Designing a minibinder against nitrogen regulation protein NR(II)

The target sequence, from NR(II) of Pseudomonadota: MATGSLPDAGQILNALINSILLVDNDLVIHYANPAAQQLLAQSSRKLFGTPLPELTGYFSLNIEVMRESLEAGQGFTDSEVTLVVDGRAHIMSLTAQRLPDGLILMEMAPMDNQRRLSQEQLQHAQQVAARDLVSRPGP

The starting binder, 77 residues long: SPEIRRAFRAALAEFEARRERTRERMRRDGASKQDRDMLETVRPLLRSVASLLDQGGSETVIVILLVAIADLLDDVD

Co-folded model of the target and the binder:
Amino acid sequence: MATGSLPDAGQILNALINSILLVDNDLVIHYANPAAQQLLAQSSRKLFGTPLPELTGYFSLNIEVMRESLEAGQGFTDSEVTLVVDGRAHIMSLTAQRLPDGLILMEMAPMDNQRRLSQEQLQHAQQVAARDLVSRPGP
Amino acid sequence: SPEIRRAFRAALAEFEARRERTRERMRRDGASKQDRDMLETVRPLLRSVASLLDQGGSETVIVILLVAIADLLDDVD
């Protein structure tokens, strides 16, 4: 069996396919890789210095739970977060970890074909729910 | 890994070159404050890579950070 002491090409490629963000404690973006730029529909220069929640219509991340885990020196994982950008819902797996110099490394993994189909069904349900909300006065 | 350490040293050299270019551009043209701020993001990332290398940290994280450093340096004019 080959030794696994170095990342193989598949691991490197997956790390480049995933949306990578480096954020500070206020979720202000310091870096977004090309996949993250595509997900957030903005260039890296527009993203730099912008708080991540300002870029989304909805983001299911429980920020306080994440902060608590990171403050305890632990990684954080949520296997299913929903992120809405430009009216489109994305269902992602998210991990976060604190780096030695204090930034947070966030990684969001894309969906496969089966999960992408489920995401499209959820997006349709969200669009229907949004139409109901617009058609009726809220509380 | 000798390949990762070589990549780290190359990233350090590129950071210093880009920092000096950006500093000169700021003196001459009033270069973007954002370019300076992006370079100041790179410095702590380089420190994080050094720390992870010394502690035997995750090579996957180190590679992600080195790619991020390269991307940030390429964005700086």

The site centred on target strands bearing Ile20, Leu22, Tyr31, Leu99 and Leu105, a largely hydrophobic surface covered by binder helix 3. Binder helix 2 ran alongside, from target Arg45 and Phe48 at one edge to the target's Pro100 and Asp101 loop at the other. Every structure and binding outcome described here was computed, and none was measured.

1. Leu45Tyr + Leu65Thr was predicted to weaken binding greatly. Both binder leucines had rested against target Leu22, with Leu65 also reaching target Leu99, and the mutant could not be placed reliably. A bulky phenol and a short polar side chain probably fitted this hydrophobic patch poorly. The starting binder remained the current lead.

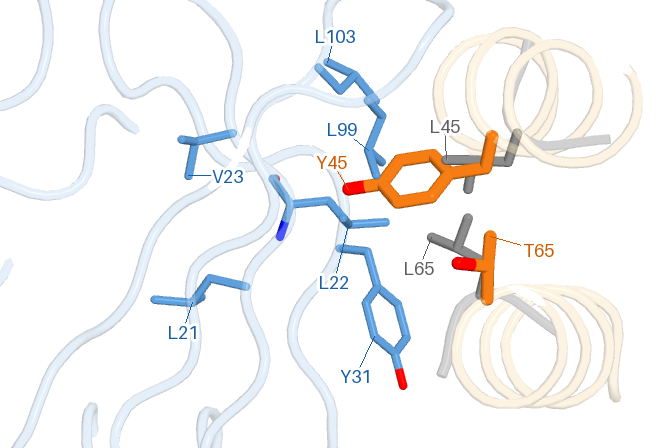
Leu45Tyr + Leu65Thr overlaid on the earlier pose, with old side chains gray, new ones orange, and target residues including Leu22 and Leu99 blue. The close-ups each come from a single predicted structure, whose polar contacts are dashed; the text goes by what most predictions agree on, which may be fewer bonds.

2. With Leu65Gln + Asp77Tyr, predicted affinity was far lower. No dependable complex emerged. Binder Asp77 had only grazed target Arg45, so the likelier cause was the polar amide replacing Leu65 beside target Leu22 and Leu99.

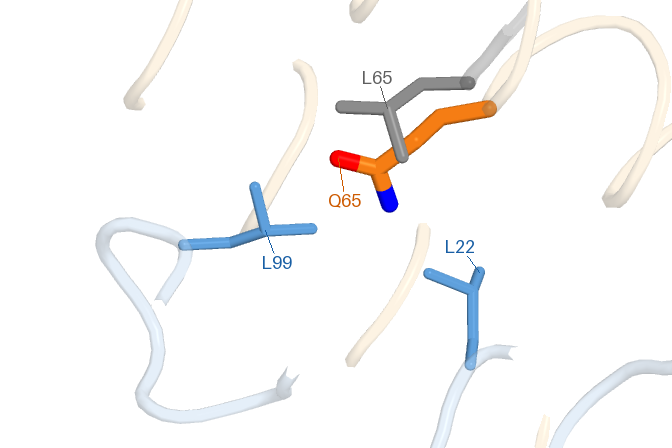
Leu65Gln with target Leu22 and Leu99.

3. Arg47Ile + Ala68Val underperformed in silico. Binder position 47 made no lasting contact in either form, while Val68 met target Tyr31 as alanine had. Elsewhere, binder Gln34 and Thr41 lost packing against target Arg45 and His30, and binder Ser48 lost a hydrogen bond to target Asp101. The branched valine may have kept the helices from settling closely.

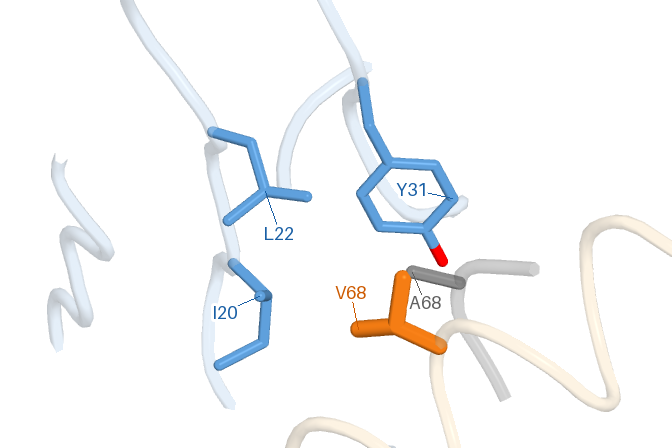
Ala68Val with target Ile20, Leu22 and Tyr31.

4. For Asp35Pro + Leu52Lys, predicted binding was weaker. Proline removed the binder's salt bridge to target Arg45, and neighbouring binder Gln34 stopped leaning on that arginine. Lys52 kept the leucine's contact with target Pro100, making the lost charge pair the more visible explanation, though neither mutation was tested alone.

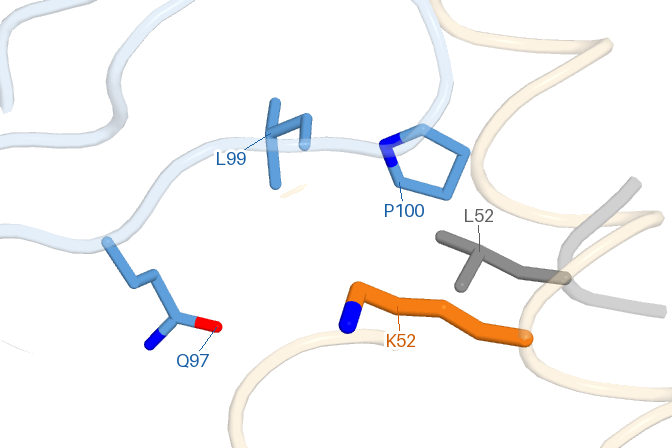
Leu52Lys with target Gln97, Leu99 and Pro100.

5. Ser48Arg + Ala68Met lowered predicted affinity. Methionine reached beyond target Tyr31 to Leu22 and Leu105, but arginine gave up the serine's hydrogen bonds to target Asp101. Binder Ser51 and Leu52 also left target Pro100. The added hydrophobic contact apparently did not offset a looser hold on this loop.

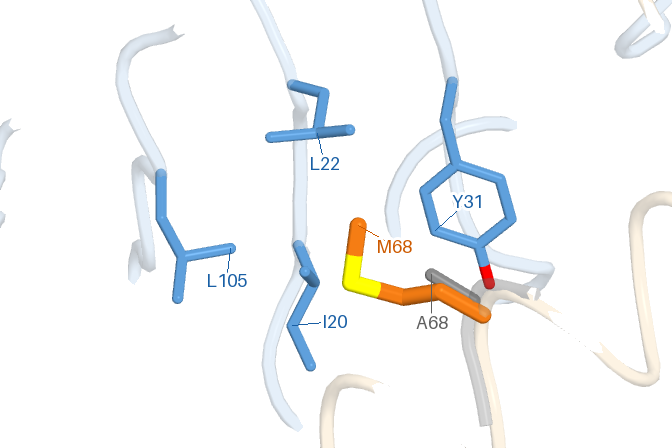
Ala68Met with target Ile20, Leu22, Tyr31 and Leu105.

6. Ser48Phe + Leu65Trp underperformed severely in silico, leaving no trustworthy binding arrangement. Phenylalanine could not supply the serine's side-chain hydrogen bonding to target Asp101, and tryptophan was probably too large for the leucine's place against target Leu22 and Leu99.

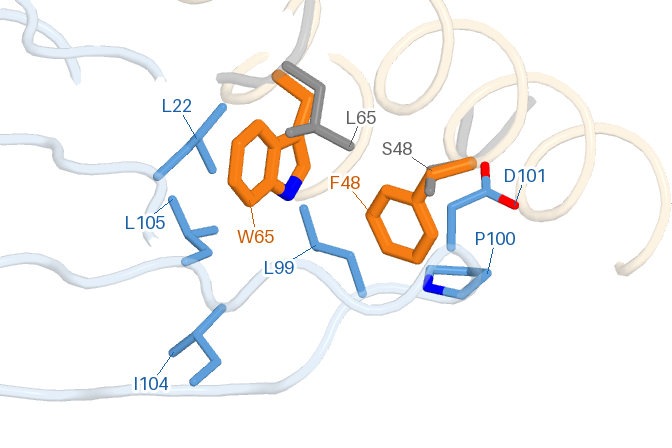
Ser48Phe + Leu65Trp overlaid on the earlier pose, with target Leu22, Leu99, Pro100 and Asp101.

7. Leu65Ser + Ala68Leu made predicted binding much weaker, and the binder's placement became uncertain. Serine offered little to target Leu22 and Leu99, while leucine added bulk facing target Tyr31. Small, polar and oversized replacements for binder Leu65 had all accompanied large losses, suggesting that both its shape and its hydrophobicity mattered.

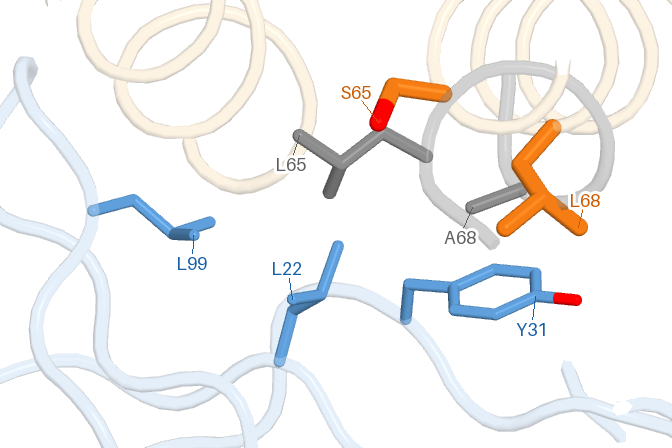
Leu65Ser + Ala68Leu overlaid on the earlier pose, with target Leu22, Tyr31 and Leu99.

8. Gln34Pro + Ser48Ile was predicted to weaken binding. Proline lost the glutamine's hydrogen bonds to target Arg45 and its contact with target Phe48. Isoleucine lay against target Leu99 and Asp101 without the serine's hydrogen bonds. The binder moved, separating its Leu65 from target Leu99, perhaps because polar anchors at both edges had gone.

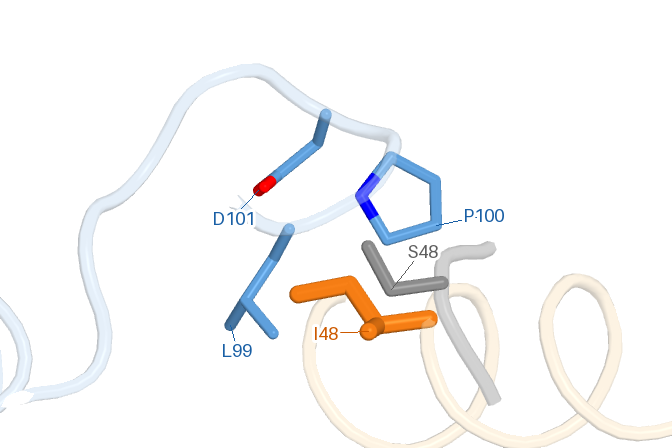
Ser48Ile with target Leu99, Pro100 and Asp101.

9. Glu14Arg + Arg43Glu was predicted to strengthen binding. Neither binder position, in helices 1 and 2 respectively, engaged the target consistently before or after these charge reversals, so the contacts did not explain the gain. This design became the current lead, and both mutations were carried forward.

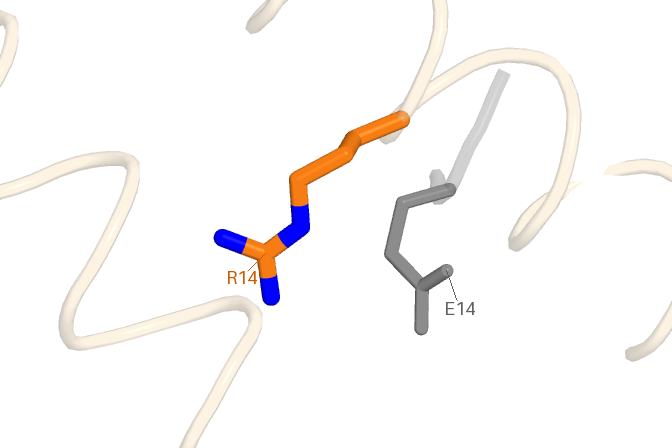
Glu14Arg, with no target residue near enough to draw.

10. With Thr60Asn + Ala68Trp, predicted affinity fell far below that of the current lead. The complex could not be modelled with confidence. Binder Thr60 had merely brushed target Gln11, whereas Ala68 had sat against target Tyr31, so crowding by the large indole ring seemed the more plausible cause.

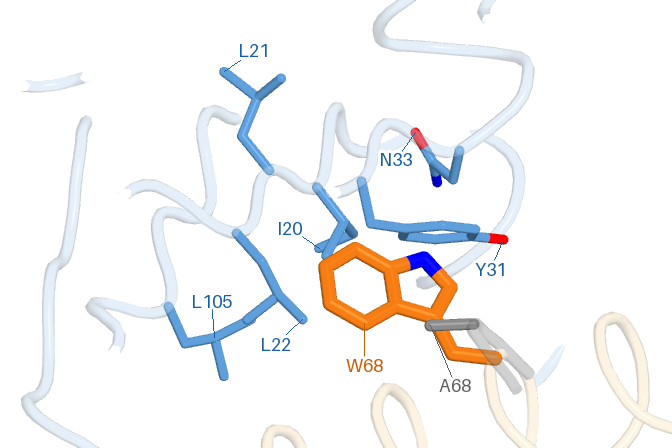
Ala68Trp with target Ile20, Leu22, Tyr31 and Leu105.

11. Ile4Ser + Pro44Ala outperformed the current lead in silico. Binder position 4 traded a faint contact with target Pro7 for one with Gly4, and Ala44 stayed against target Asp101. The binder repositioned and recovered interactions seen in the starting model: its Gln34 engaged target Phe48 and the Arg45 backbone, and its Asp35 paired with Arg45. Removing a proline may have relaxed helix 2, although the mutations were not separated. Both were kept in the new current lead.

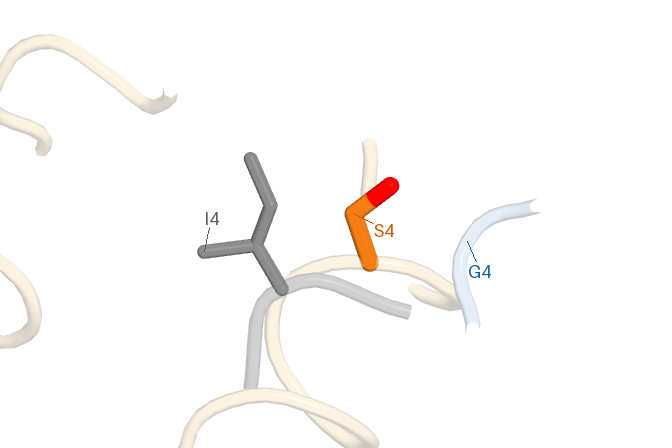
Ile4Ser near target Gly4, with the old binder overlaid on the new pose.

12. Ala44Arg + Ser51Glu left predicted binding about the same. Arginine added a salt bridge and a hydrogen bond to target Asp101 and reached target Leu103, while glutamate kept the serine's contact with target Pro100. The cost of ordering and desolvating long charged side chains may have cancelled any benefit. Neither mutation was kept.

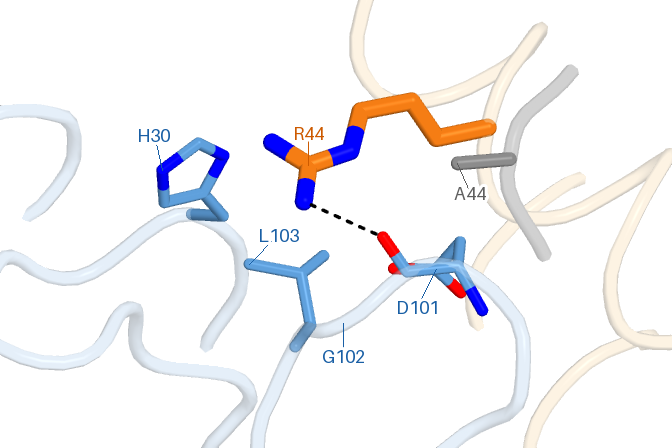
Ala44Arg with target His30, Asp101 and Leu103.

13. For Glu3Asp + Ala11Asn, predicted affinity was essentially unchanged. Both positions, in binder helix 1, lacked persistent target contacts before and after, consistent with a neutral result. The current lead stood.

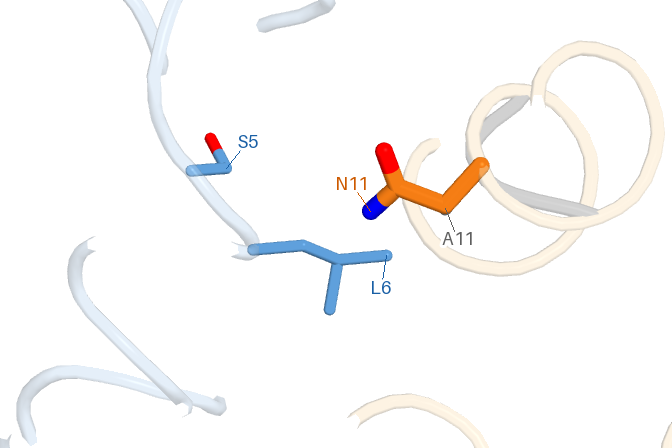
Ala11Asn near target Ser5 and Leu6, with the old binder overlaid on the new pose.

14. Glu3Asp + Ala11Ile roughly matched the current lead in silico and was not adopted. Binder Asp3 now skimmed target Ser5, but Ile11 found no regular partner. Position 11 thus appeared to tolerate polar and hydrophobic side chains alike.

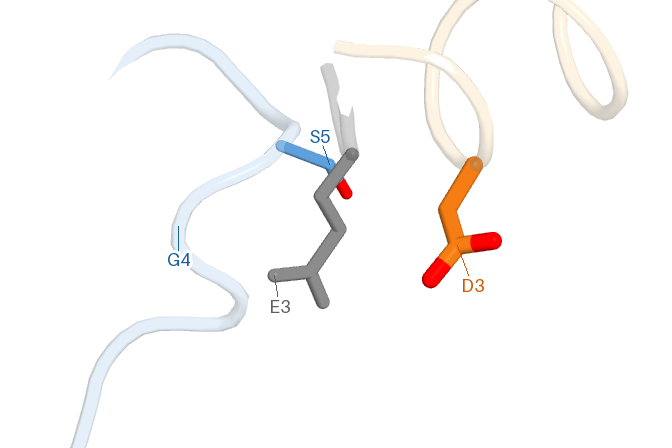
Glu3Asp with target Gly4 and Ser5.

15. Ile64Met + Ala68Leu gave weaker predicted binding. Methionine kept the isoleucine's contact with target Leu105 but lost target Ile20, which binder Leu68 picked up alongside target Tyr31. Binder Val61 and Leu65 parted from target Leu105 and Leu22, respectively. Extra bulk at position 68, or the loss of branching at 64, may have disturbed the fit of helix 3.

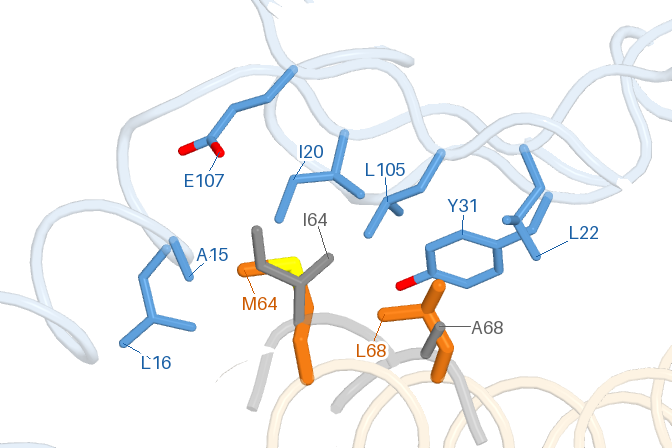
Ile64Met + Ala68Leu with target Ile20, Leu22, Tyr31 and Leu105.

16. Gln55Trp + Val67Thr was predicted to weaken binding sharply. Binder position 55 held no stable contact either way. Val67 had rested on target Ile12, whereas threonine only grazed target Tyr31. Exchanging a methyl for a hydroxyl plausibly spoiled that hydrophobic contact, though an indirect effect of the tryptophan remained possible.

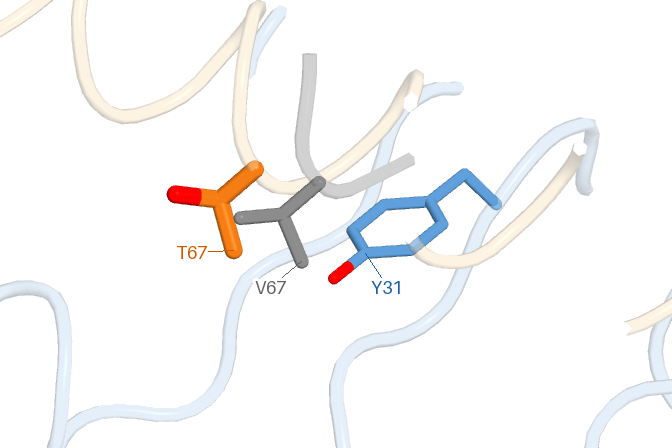
Val67Thr near target Tyr31, with the old binder overlaid on the new pose.

17. With Ser4Val + Leu72Pro, predicted affinity was much lower. Valine gained contact with target Pro7, but proline lost the leucine's hold on target Tyr31 and Phe48. The binder settled differently, its Gln34 and Asp35 losing interactions with target Arg45. Proline probably distorted helix 3 as well as uncovering the two aromatic rings.

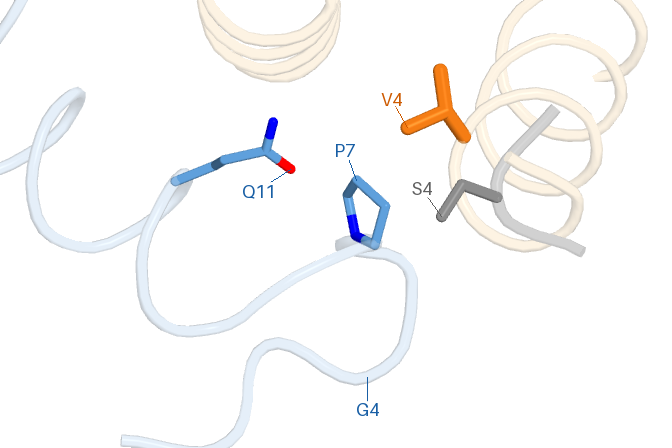
Ser4Val with target Gly4, Pro7 and Gln11.

18. Leu72Ile + Asp75Ser had little effect on predicted binding. Isoleucine retained target Tyr31 but not Phe48. Serine lost the aspartate's hydrogen bond to target Ser44, while its backbone still bonded to target Arg45. Binder Ile64 gained contact with target Ala15, possibly compensating. The current lead was retained.

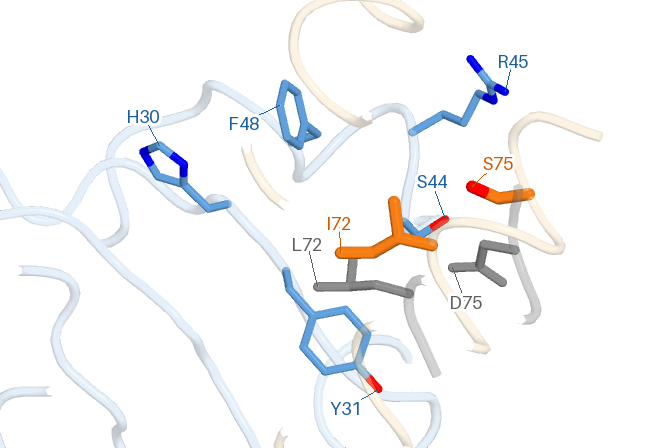
Leu72Ile + Asp75Ser with target Tyr31, Ser44, Arg45 and Phe48.

The best overall was design 11, carrying Ile4Ser + Glu14Arg + Arg43Glu + Pro44Ala. Its predicted binding was far stronger than the starting binder's, and its interface was modelled with confidence.

Its sequence: SPESRRAFRAALARFEARRERTRERMRRDGASKQDRDMLETVEALLRSVASLLDQGGSETVIVILLVAIADLLDDVD

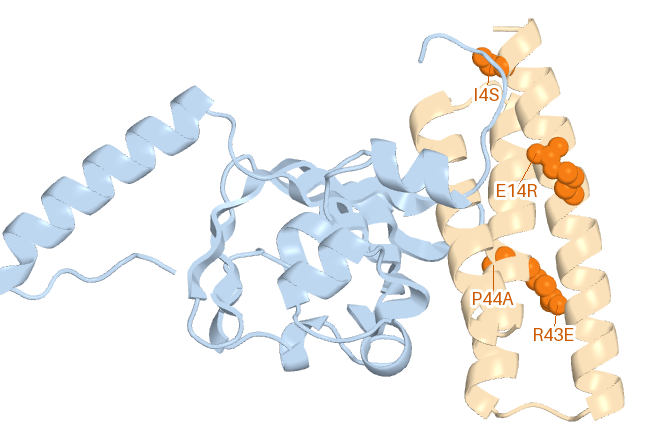
The final complex, with the target pale blue, the binder pale orange and side chains that differ from the start as orange spheres.

For this target, the predictions favored a closely fitted hydrophobic face on the binder: Leu45 and Leu65 against target Leu22, Ile64 against target Ile20 and Leu105, and Val67 against target Ile12. Facing target Tyr31, they favored a small alanine at binder position 68 and leucine or isoleucine at 72. At the edges they preferred polar anchors, with binder Gln34 and Asp35 holding target Arg45, and binder Ser48 hydrogen bonding to target Asp101.

They disfavored designs that replaced binder Leu65 or Ser48, enlarged Ala68, made position 67 polar, or introduced proline into the contacting helices. Because mutations came in pairs, each preference remained an inference. The predicted gains came from changes outside the hydrophobic centre that left its side chains and the polar anchors in place.